Q: Which surface of the target does this antibody Fv cover? The target is large ribosomal subunit protein eL14 from Methanococcus maripaludis.

Target: MAAIEVGRVCIKTLGREAGNTCVIVEVLDKNFVVIDGSVKRRRCNLKHVEPTDKKVDLEKAASTEEVKLALDAAGLL

Starting binder: VH: QVQLVQSGAEVKKPGASVKVSCKASGYTFTSYYIHWVRQAPGQGLEWMGRINADNGATKYAPRLQDRVTMTRDTSTSTVYMELSSLRSEDTAVYYCARSEVYLESLDYWGQGTTVTVSS VL: DVVMTQSPLSLPVTLGQPASISCKSSQSLLDDEGDNYLNWFQQRPGQSPRRLIYEAPYRSSGVPDRFSGSGSGTDFTLKISRVEAEDVGVYYCMQHFYDPQTFGQGTRLEIK

Folding the sequences together gives this model.
């Protein structure tokens, strides 16, 4: 199964941005991450995302601009 | 191991100021908020404010915003809380506590600093 | 400010028996994603507060599973399934959905 880590591409499964592609930009603990991408950067409960087998290269604390560039380069925007 | 170590007890007169320090270790200092929470004798907890250790941005409780100032020194991984125009009701134990920027849950606390304001 | 109201304020419990502490918020702490912004802290006599439960049901690392949190919106509960001597202290709920962050007035747990 795909690891929960910085750079993991996920699909938001709950809320008004459900269905949108995002990437984990920070792992907070076993229950919460920070996501960004085709969603506004925010804390997210891990129960509300589905990790994909795709990963992009990001450093911890990547900016929204860096995230969008990485997703675009991977053809996911 | 995450540690927050605070400066020692202070005795002050009304009208003075106090500056309490909180030295962090065991984690990346600039990735977290430091909050200050105080507790008057026999009373509950009152949130005073927080500072972003990375950029120094602050948010203060409205009741205290005219008297409280929080600063940090990234070279020493230390946060300072200064409370001015002290009154007897400012007598309390002052705690620093850490949180993630995106999860403000106060996961680690300092040992507390007793500040006594008496004439 | 959001008012956090705890009950009871004093809770004497027989060793080995369950305990339950209520926390009510004057405004909903539930966001549009279904998460609640409610923490529980324990303060043992003479010690700093310690986070027990965060974001309503999630137990902090190192906290025994006899502690559990539940509730949503405005009504939250901390339960201790079997009280032990080391559980003596004051328990606080805290909301962090609205500024400023606010605590309940505390519940003093004692062994009777």
């Amino acid at each position: 199964m795909a690891a929960i880590e910085v750079g993991r591409v996920c699909i938001k499964t709950l809320g008004r941005e459900a269905g949108n592609t995002c990437v984990i930009v920070e792992v907070l603990d076993k229950n919460f991450v920070v996501i960004d991408g085709s969603v506004k950067r925010r804390r997210c409960n891990l129960k509300h995302v589905e990790p994909t087998d795709k990963k992009v290269d990001l450093e911890k604390a990547a900016s929204t601009e860096e995230v969008k560039l990485a997703l675009d380069a991977a053809g996911l925007l | 191991q995450v540690q927050l170590v605070q400066s020692g007890a202070e005795v002050k007169k009304p009208g003075a100021s106090v500056k309490v320090s909180c030295k962090a270790s065991g984690y990346t200092f600039t990735s977290y908020y430091i909050h200050w929470v105080r507790q008057a004798p026999g009373q509950g907890l009152e949130w005073m404010g927080r500072i972003n250790a990375d950029n120094g941005a602050t948010k203060y409780a409205p009741r205290l915003q005219d008297r409280v100032t929080m600063t940090r020194d990234t070279s020493t991984s230390t946060v300072y809380m200064e409370l001015s125009s002290l009154r007897s009701e400012d007598t309390a134990v002052y705690y620093c506590a850490r949180s993630e920027v995106y999860l403000e849950s106060l996961d680690y606390w300092g040992q507390g600093t007793t500040v006594t304001v008496s004439s | 400010d959001v008012v956090m109201t705890q009950s009871p304020l004093s809770l004497p419990v027989t060793l080995g028996q369950p305990a339950s502490i209520s926390c009510k918020s004057s405004q909903s702490l539930l966001d549009d994603e279904g998460d609640n912004y409610l923490n529980w802290f324990q303060q043992r006599p003479g010690q700093s507060p310690r986070r027990l439960i965060y974001e309503a049901p999630y137990r902090s690392s190192g906290v025994p599973d006899r502690f559990s949190g539940s509730g949503s919106g405005t009504d939250f509960t901390l339960k201790i399934s079997r009280v032990e001597a080391e559980d003596v202290g004051v328990y606080y709920c805290m909301q962090h959905f609205y500024d400023p962050q606010t605590f309940g007035q505390g519940t003093r747990l004692e062994i009777k």

A: It covers strands and loops where hydrophobic Leu28, Phe32 and Val34 lie between acidic Glu26 and Asp29 and a basic run of Arg41, Arg42 and Arg43. Target residues have no prefix, while H: and L: mark the binder's heavy and light chains, each numbered sequentially. Every structure and binding outcome here is computed rather than measured.

Q: Summarise the binding consequence of the L:Q101L variant.

A: Reduced binding is predicted. Neither side chain at this CDR-L3 position keeps a target contact, so direct contacts don't explain the loss. The starting design remains the incumbent, the best so far, on which each variant is built.

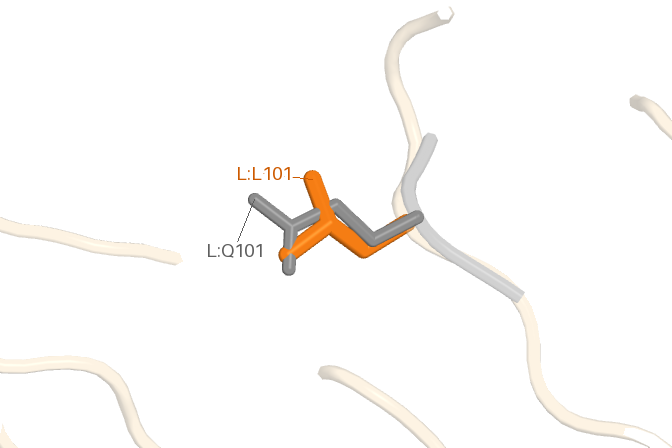
Close-up of L:Q101L, with the old side chain gray and the new one orange; target residues, blue in close-ups, are too distant to appear. Only one of the repeated predictions is pictured each time, with dashes for its possible hydrogen bonds; the text counts only contacts that most of the models share.

Q: Would L:D35I with L:Y54K likely compromise the hold on the target?

A: Yes, the predicted loss is large. In the incumbent, L:Asp35 in CDR-L1 hydrogen-bonds to Asn45, while framework L:Tyr54 bonds to Asp29 and Asn31 and rests against Phe32. The variant cannot be placed reliably, and neither replacement can be blamed alone.

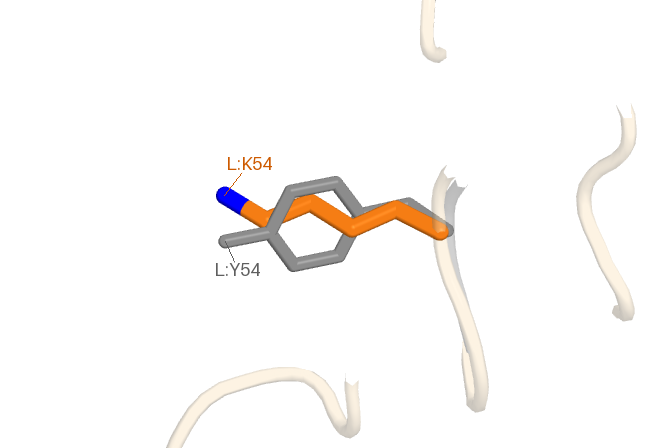
L:Y54K, with the old binder laid onto the new pose.

Q: What's the binding outcome of H:N52D with H:E100Q?

A: A predicted improvement, and both are carried forward. In CDR-H3, H:Glu100 sits near the equally negative Glu26. Glutamine keeps the packing against Leu28 and adds a hydrogen bond to its backbone, while H:Tyr102 gains contact with Leu28 and Arg43. Relief of repulsion is a plausible cause, though the CDR-H2 replacement, which makes no lasting contact, may contribute.

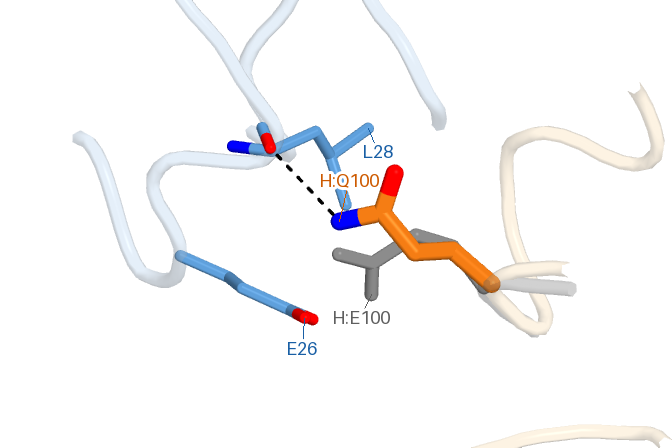
H:E100Q beside Glu26 and Leu28.

Q: Does the H:Q100M variant still hold onto the target as well as before?

A: Yes, about as well in the prediction, so glutamine stays. Methionine lies against Leu28 without the backbone hydrogen bond, suggesting that a neutral side chain of this size matters more than that bond.

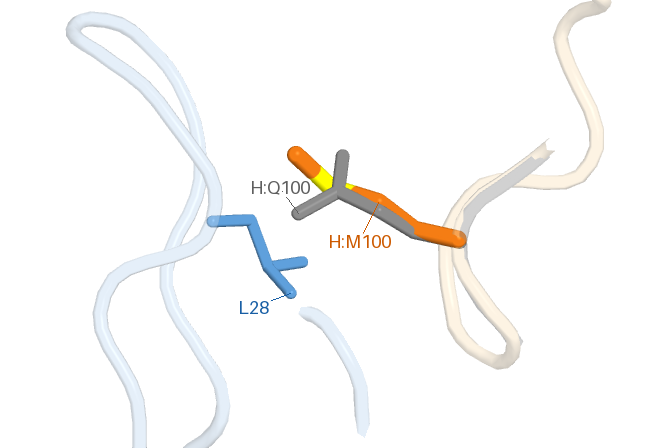
H:Q100M beside Leu28.

Q: So if I introduce L:E55Q, does binding go down?

A: Yes, predicted binding drops. This CDR-L2 residue still touches Phe32, but its salt bridge to Arg43 becomes a neutral hydrogen bond, and H:Gln100 and H:Tyr102 leave Leu28. Arg43 seems to prefer a charged partner here.

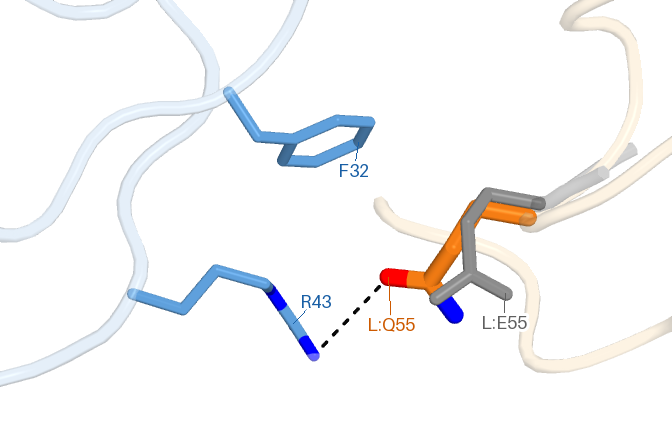
L:E55Q with Phe32 and Arg43.

Q: Summarise what L:R59Q does to binding.

A: Slightly enhanced binding is predicted, making this the incumbent. The CDR-L2 arginine only grazes Lys30, and glutamine has no persistent contact. Removing a positive charge near a lysine may help.

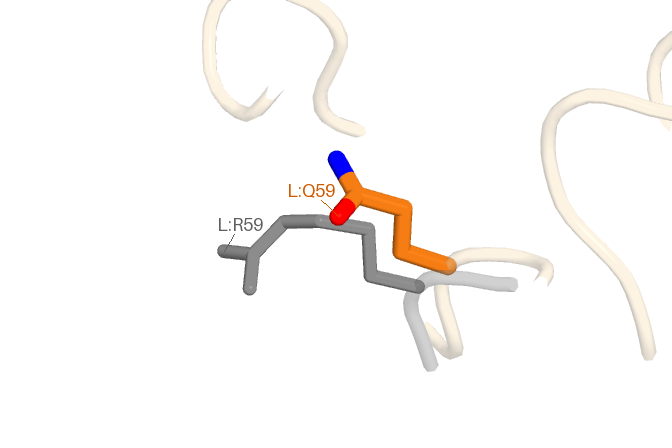
Close-up of L:R59Q.

Q: Would H:L103Y with L:Y54W likely compromise the binder's hold?

A: Yes, severely, according to the prediction. In the incumbent, H:Leu103 in CDR-H3 leans on Arg43 and L:Tyr54 bonds to Asp29 and Asn31. The bulkier replacements may not fit, but the modelled arrangement is too uncertain to show which is at fault.

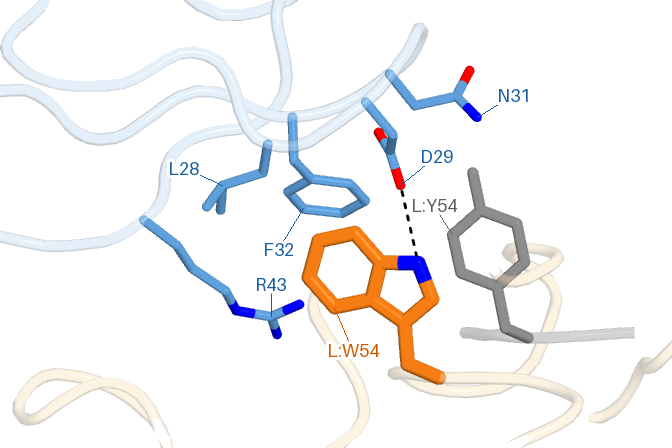
L:Y54W with Leu28, Asp29, Asn31, Phe32 and Arg43.

Q: What's the binding outcome of H:S31D?

A: A slight computed improvement, which is kept. Neither residue at this CDR-H1 position touches the target consistently in this comparison. Longer-range attraction to the target's basic residues is one possible explanation.

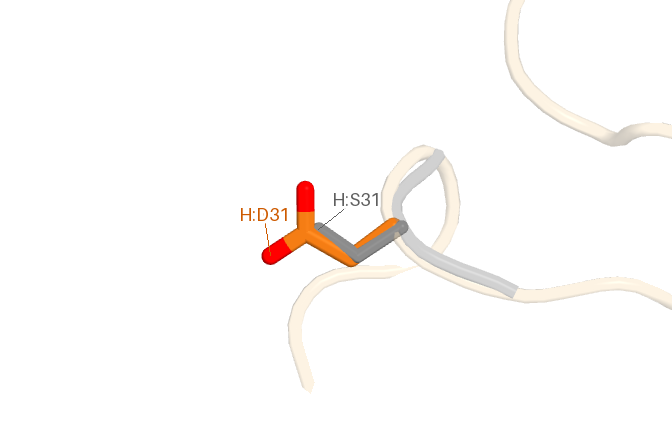
Close-up of H:S31D.

Q: Does the L:Q59R variant hold on as well as the incumbent?

A: No, it is predicted to hold less well. The restored arginine brushes Lys30 again, H:Tyr102 loses Arg41, and L:Glu33 comes near the like-charged Glu17. Glutamine stays.

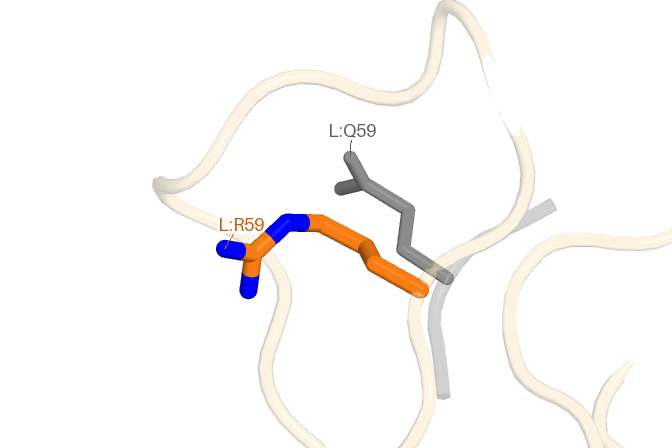
Close-up of L:Q59R.

Q: So if I introduce L:Q59R and L:Q101L together, does binding go down?

A: No, predicted binding holds about steady, and the incumbent stands. Neither position engages the target before or after. Each replacement fares worse in its own earlier comparison, and the contacts don't explain why the pair is tolerated.

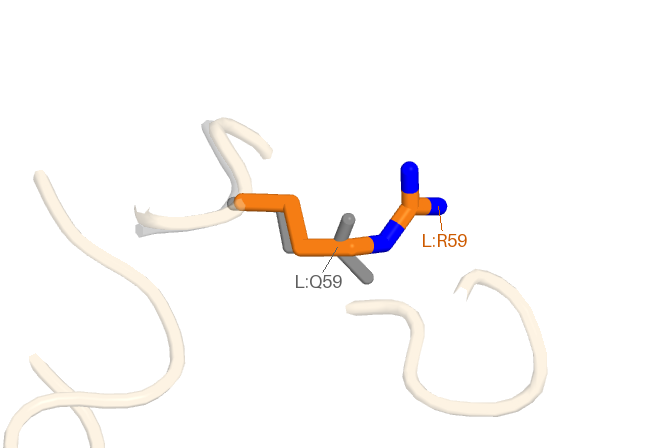
L:Q59R in the paired variant.

Q: Summarise the binding consequence of H:Y102S with L:Y37Q.

A: Greatly reduced binding is predicted. H:Tyr102 in CDR-H3 spans Leu28, Val34 and the arginine run, whereas serine offers only Leu28 packing and a backbone hydrogen bond to Arg43. L:Tyr37 in CDR-L1 lies against Arg43 and hydrogen-bonds to it, while glutamine hardly reaches it. The L:Glu55 salt bridge also goes. Losing either ring could be responsible.

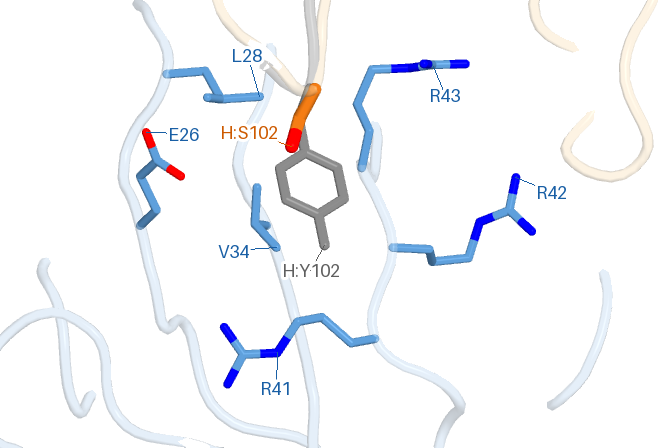
H:Y102S with Glu26, Leu28, Val34 and Arg41 to Arg43.

Q: Would L:Y98H likely compromise the hold?

A: Unlikely; the hold is predicted to tighten, and this becomes the incumbent. Neither residue at this CDR-L3 position has a stable target contact. H:Leu103 gains Phe32 while H:Tyr102 loses Arg43, so the effect may be indirect, but its cause is unclear.

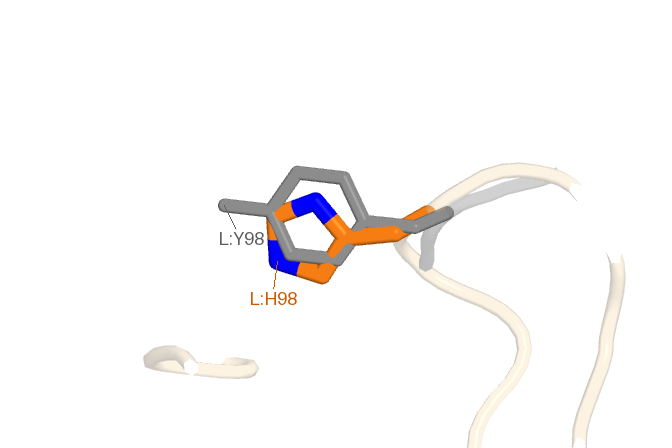
Close-up of L:Y98H.

Q: What's the binding outcome of H:D31E?

A: A slight predicted reduction. In the current incumbent, H:Asp31 forms a salt bridge with Lys60, and glutamate does too. The light chain's L:Asp31, however, loses its bridge to Arg42, which may account for the difference.

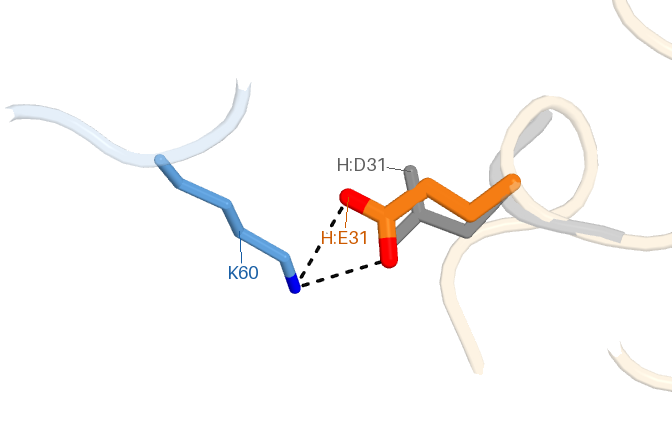
H:D31E beside Lys60.

Q: Does the L:Y58Q variant still hold on as well?

A: No, its modelled hold is far weaker. Both residues at this CDR-L2 position contact Asn31 and Phe32, but only tyrosine hydrogen-bonds to Asn45. L:Asp35 loses its own bond to Asn45 too, suggesting that the ring and its hydroxyl organise this patch.

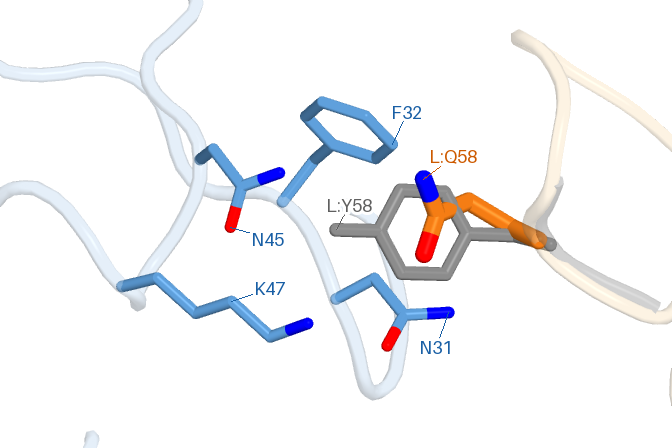
L:Y58Q with Asn31, Phe32, Asn45 and Lys47.

Q: So if I introduce L:D35E, does binding go down?

A: No, it is expected to hold steady. The longer glutamate preserves the Asn45 hydrogen bond and adds packing against Phe32 and Asn45, without evident benefit. Aspartate stays.

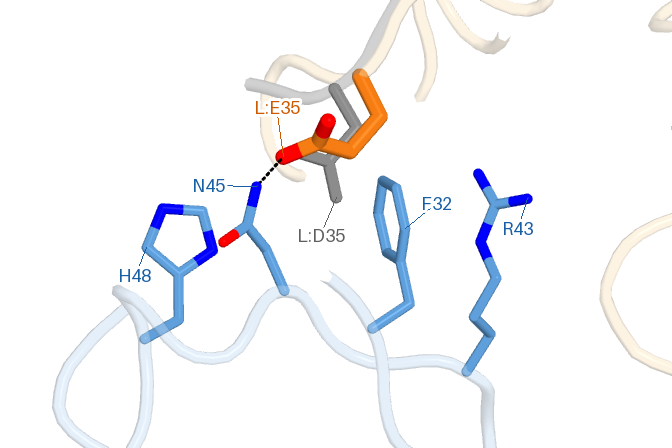
L:D35E with Phe32, Arg43, Asn45 and His48.

Q: Summarise what H:Y102I with L:Y37Q does to binding.

A: Predicted binding is greatly reduced. Isoleucine keeps much of the tyrosine's packing, exchanging Arg41 for Arg43, but L:Gln37 again scarcely meets Arg43, and L:Asp31 and L:Asp32 lose their bridges to Arg42. The recurring L:Y37Q is a suspect, though no variant isolates it.

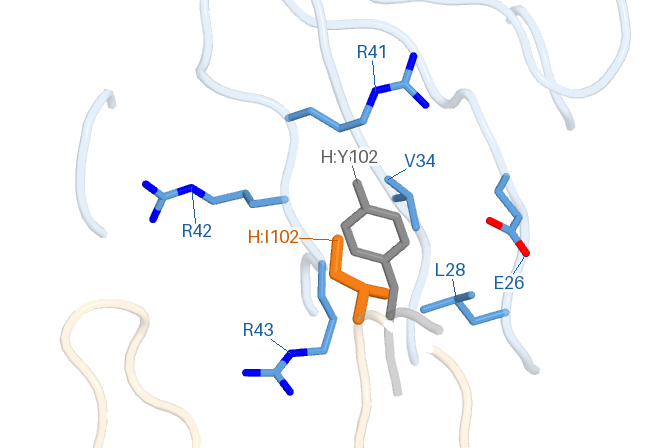
H:Y102I with Glu26, Leu28, Val34 and Arg41 to Arg43.

Q: Would H:Q100Y with L:D35Q likely compromise the hold?

A: Yes, a weaker hold is predicted. The hydrogen bonds to the Leu28 backbone and Asn45 survive, and L:Gln35 adds contact with Phe32 and Arg43. Yet H:Tyr102 comes off Leu28, and L:Glu55 no longer packs against Arg43. Either the added bulk or the lost charge could be the cause.

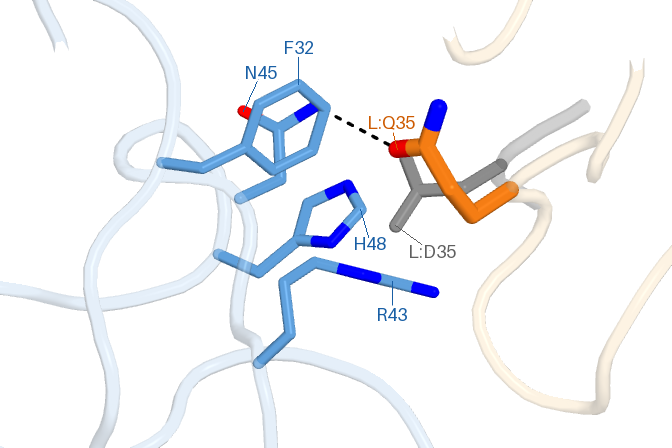
L:D35Q with Phe32, Arg43, Asn45 and His48.

Q: What's the binding outcome of H:Q100W?

A: A large predicted reduction. Tryptophan touches Leu28 and Asp29 but lacks the backbone bond, while H:Tyr102 loses Leu28 and H:Leu103 loses Arg43. Since methionine manages without that bond, the likelier problem is a big ring disturbing its loop neighbours.

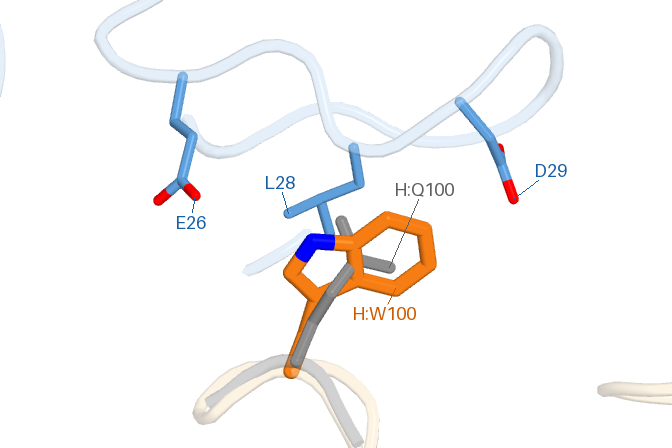
H:Q100W with Glu26, Leu28 and Asp29.

Q: Does the H:Q100N variant still hold on as well as before?

A: No, it is computed to hold less well. The shorter asparagine still touches Leu28 but bonds to Glu26 instead of the Leu28 backbone. H:Tyr102 loses Leu28 and Arg42, and H:Leu103 loses Arg43, so side-chain length may set how the loop sits.

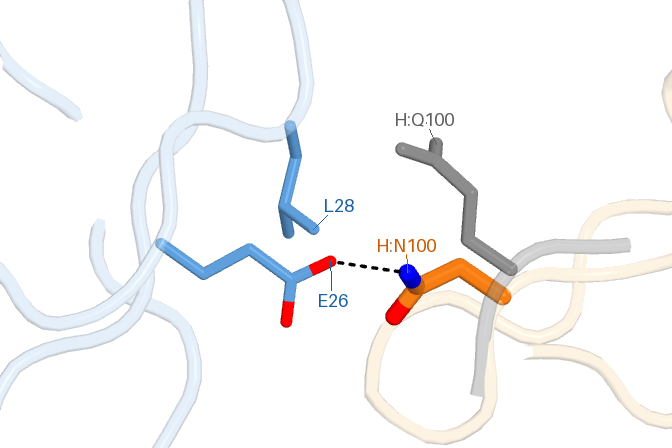
H:Q100N with Glu26 and Leu28.

Q: Which design comes out best overall?

A: The one carrying H:S31D, H:N52D, H:E100Q, L:R59Q and L:Y98H. Its interface is modelled with confidence, and its predicted binding is far better than the starting design's.

Final binder: VH: QVQLVQSGAEVKKPGASVKVSCKASGYTFTDYYIHWVRQAPGQGLEWMGRIDADNGATKYAPRLQDRVTMTRDTSTSTVYMELSSLRSEDTAVYYCARSQVYLESLDYWGQGTTVTVSS VL: DVVMTQSPLSLPVTLGQPASISCKSSQSLLDDEGDNYLNWFQQRPGQSPRRLIYEAPYQSSGVPDRFSGSGSGTDFTLKISRVEAEDVGVYYCMQHFHDPQTFGQGTRLEIK

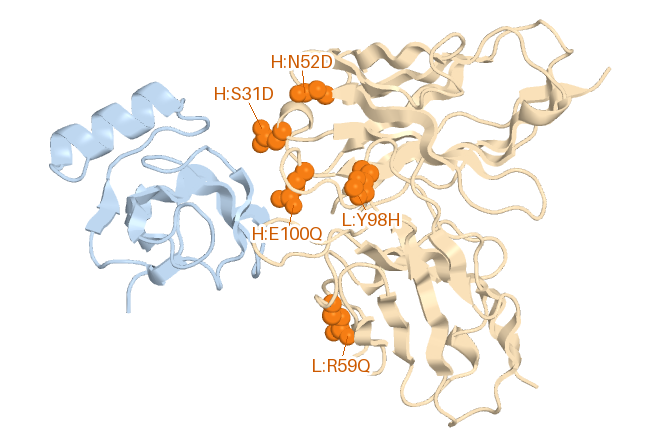
The whole final complex, with the target pale blue, the binder pale orange and the side chains that differ from the start as orange spheres.

Q: What does this target want from a binder?

A: The predictions favor tyrosines across the hydrophobic patch and its borders: H:Tyr102 over Leu28, Val34, Arg41 and Arg42, L:Tyr37 on Arg43, and L:Tyr54 and L:Tyr58 around Phe32, with H:Leu103 adding packing. Among these, only L:Tyr58 is tested alone. Beside Leu28 and Glu26, H:100 does best with a neutral, flexible side chain such as glutamine or methionine.

They also favor acids facing the basic residues: L:Glu55 at Arg43, L:Asp31, L:Asp32 and L:Glu33 at Arg42, and H:Asp31 at Lys60. Either acid serves at L:35, facing Asn45. Away from direct contact, they prefer L:His98 and, more tentatively, L:Gln59.

They argue against an aromatic or shortened side chain at H:100, neutralising L:Glu55, and trading away the interface tyrosines.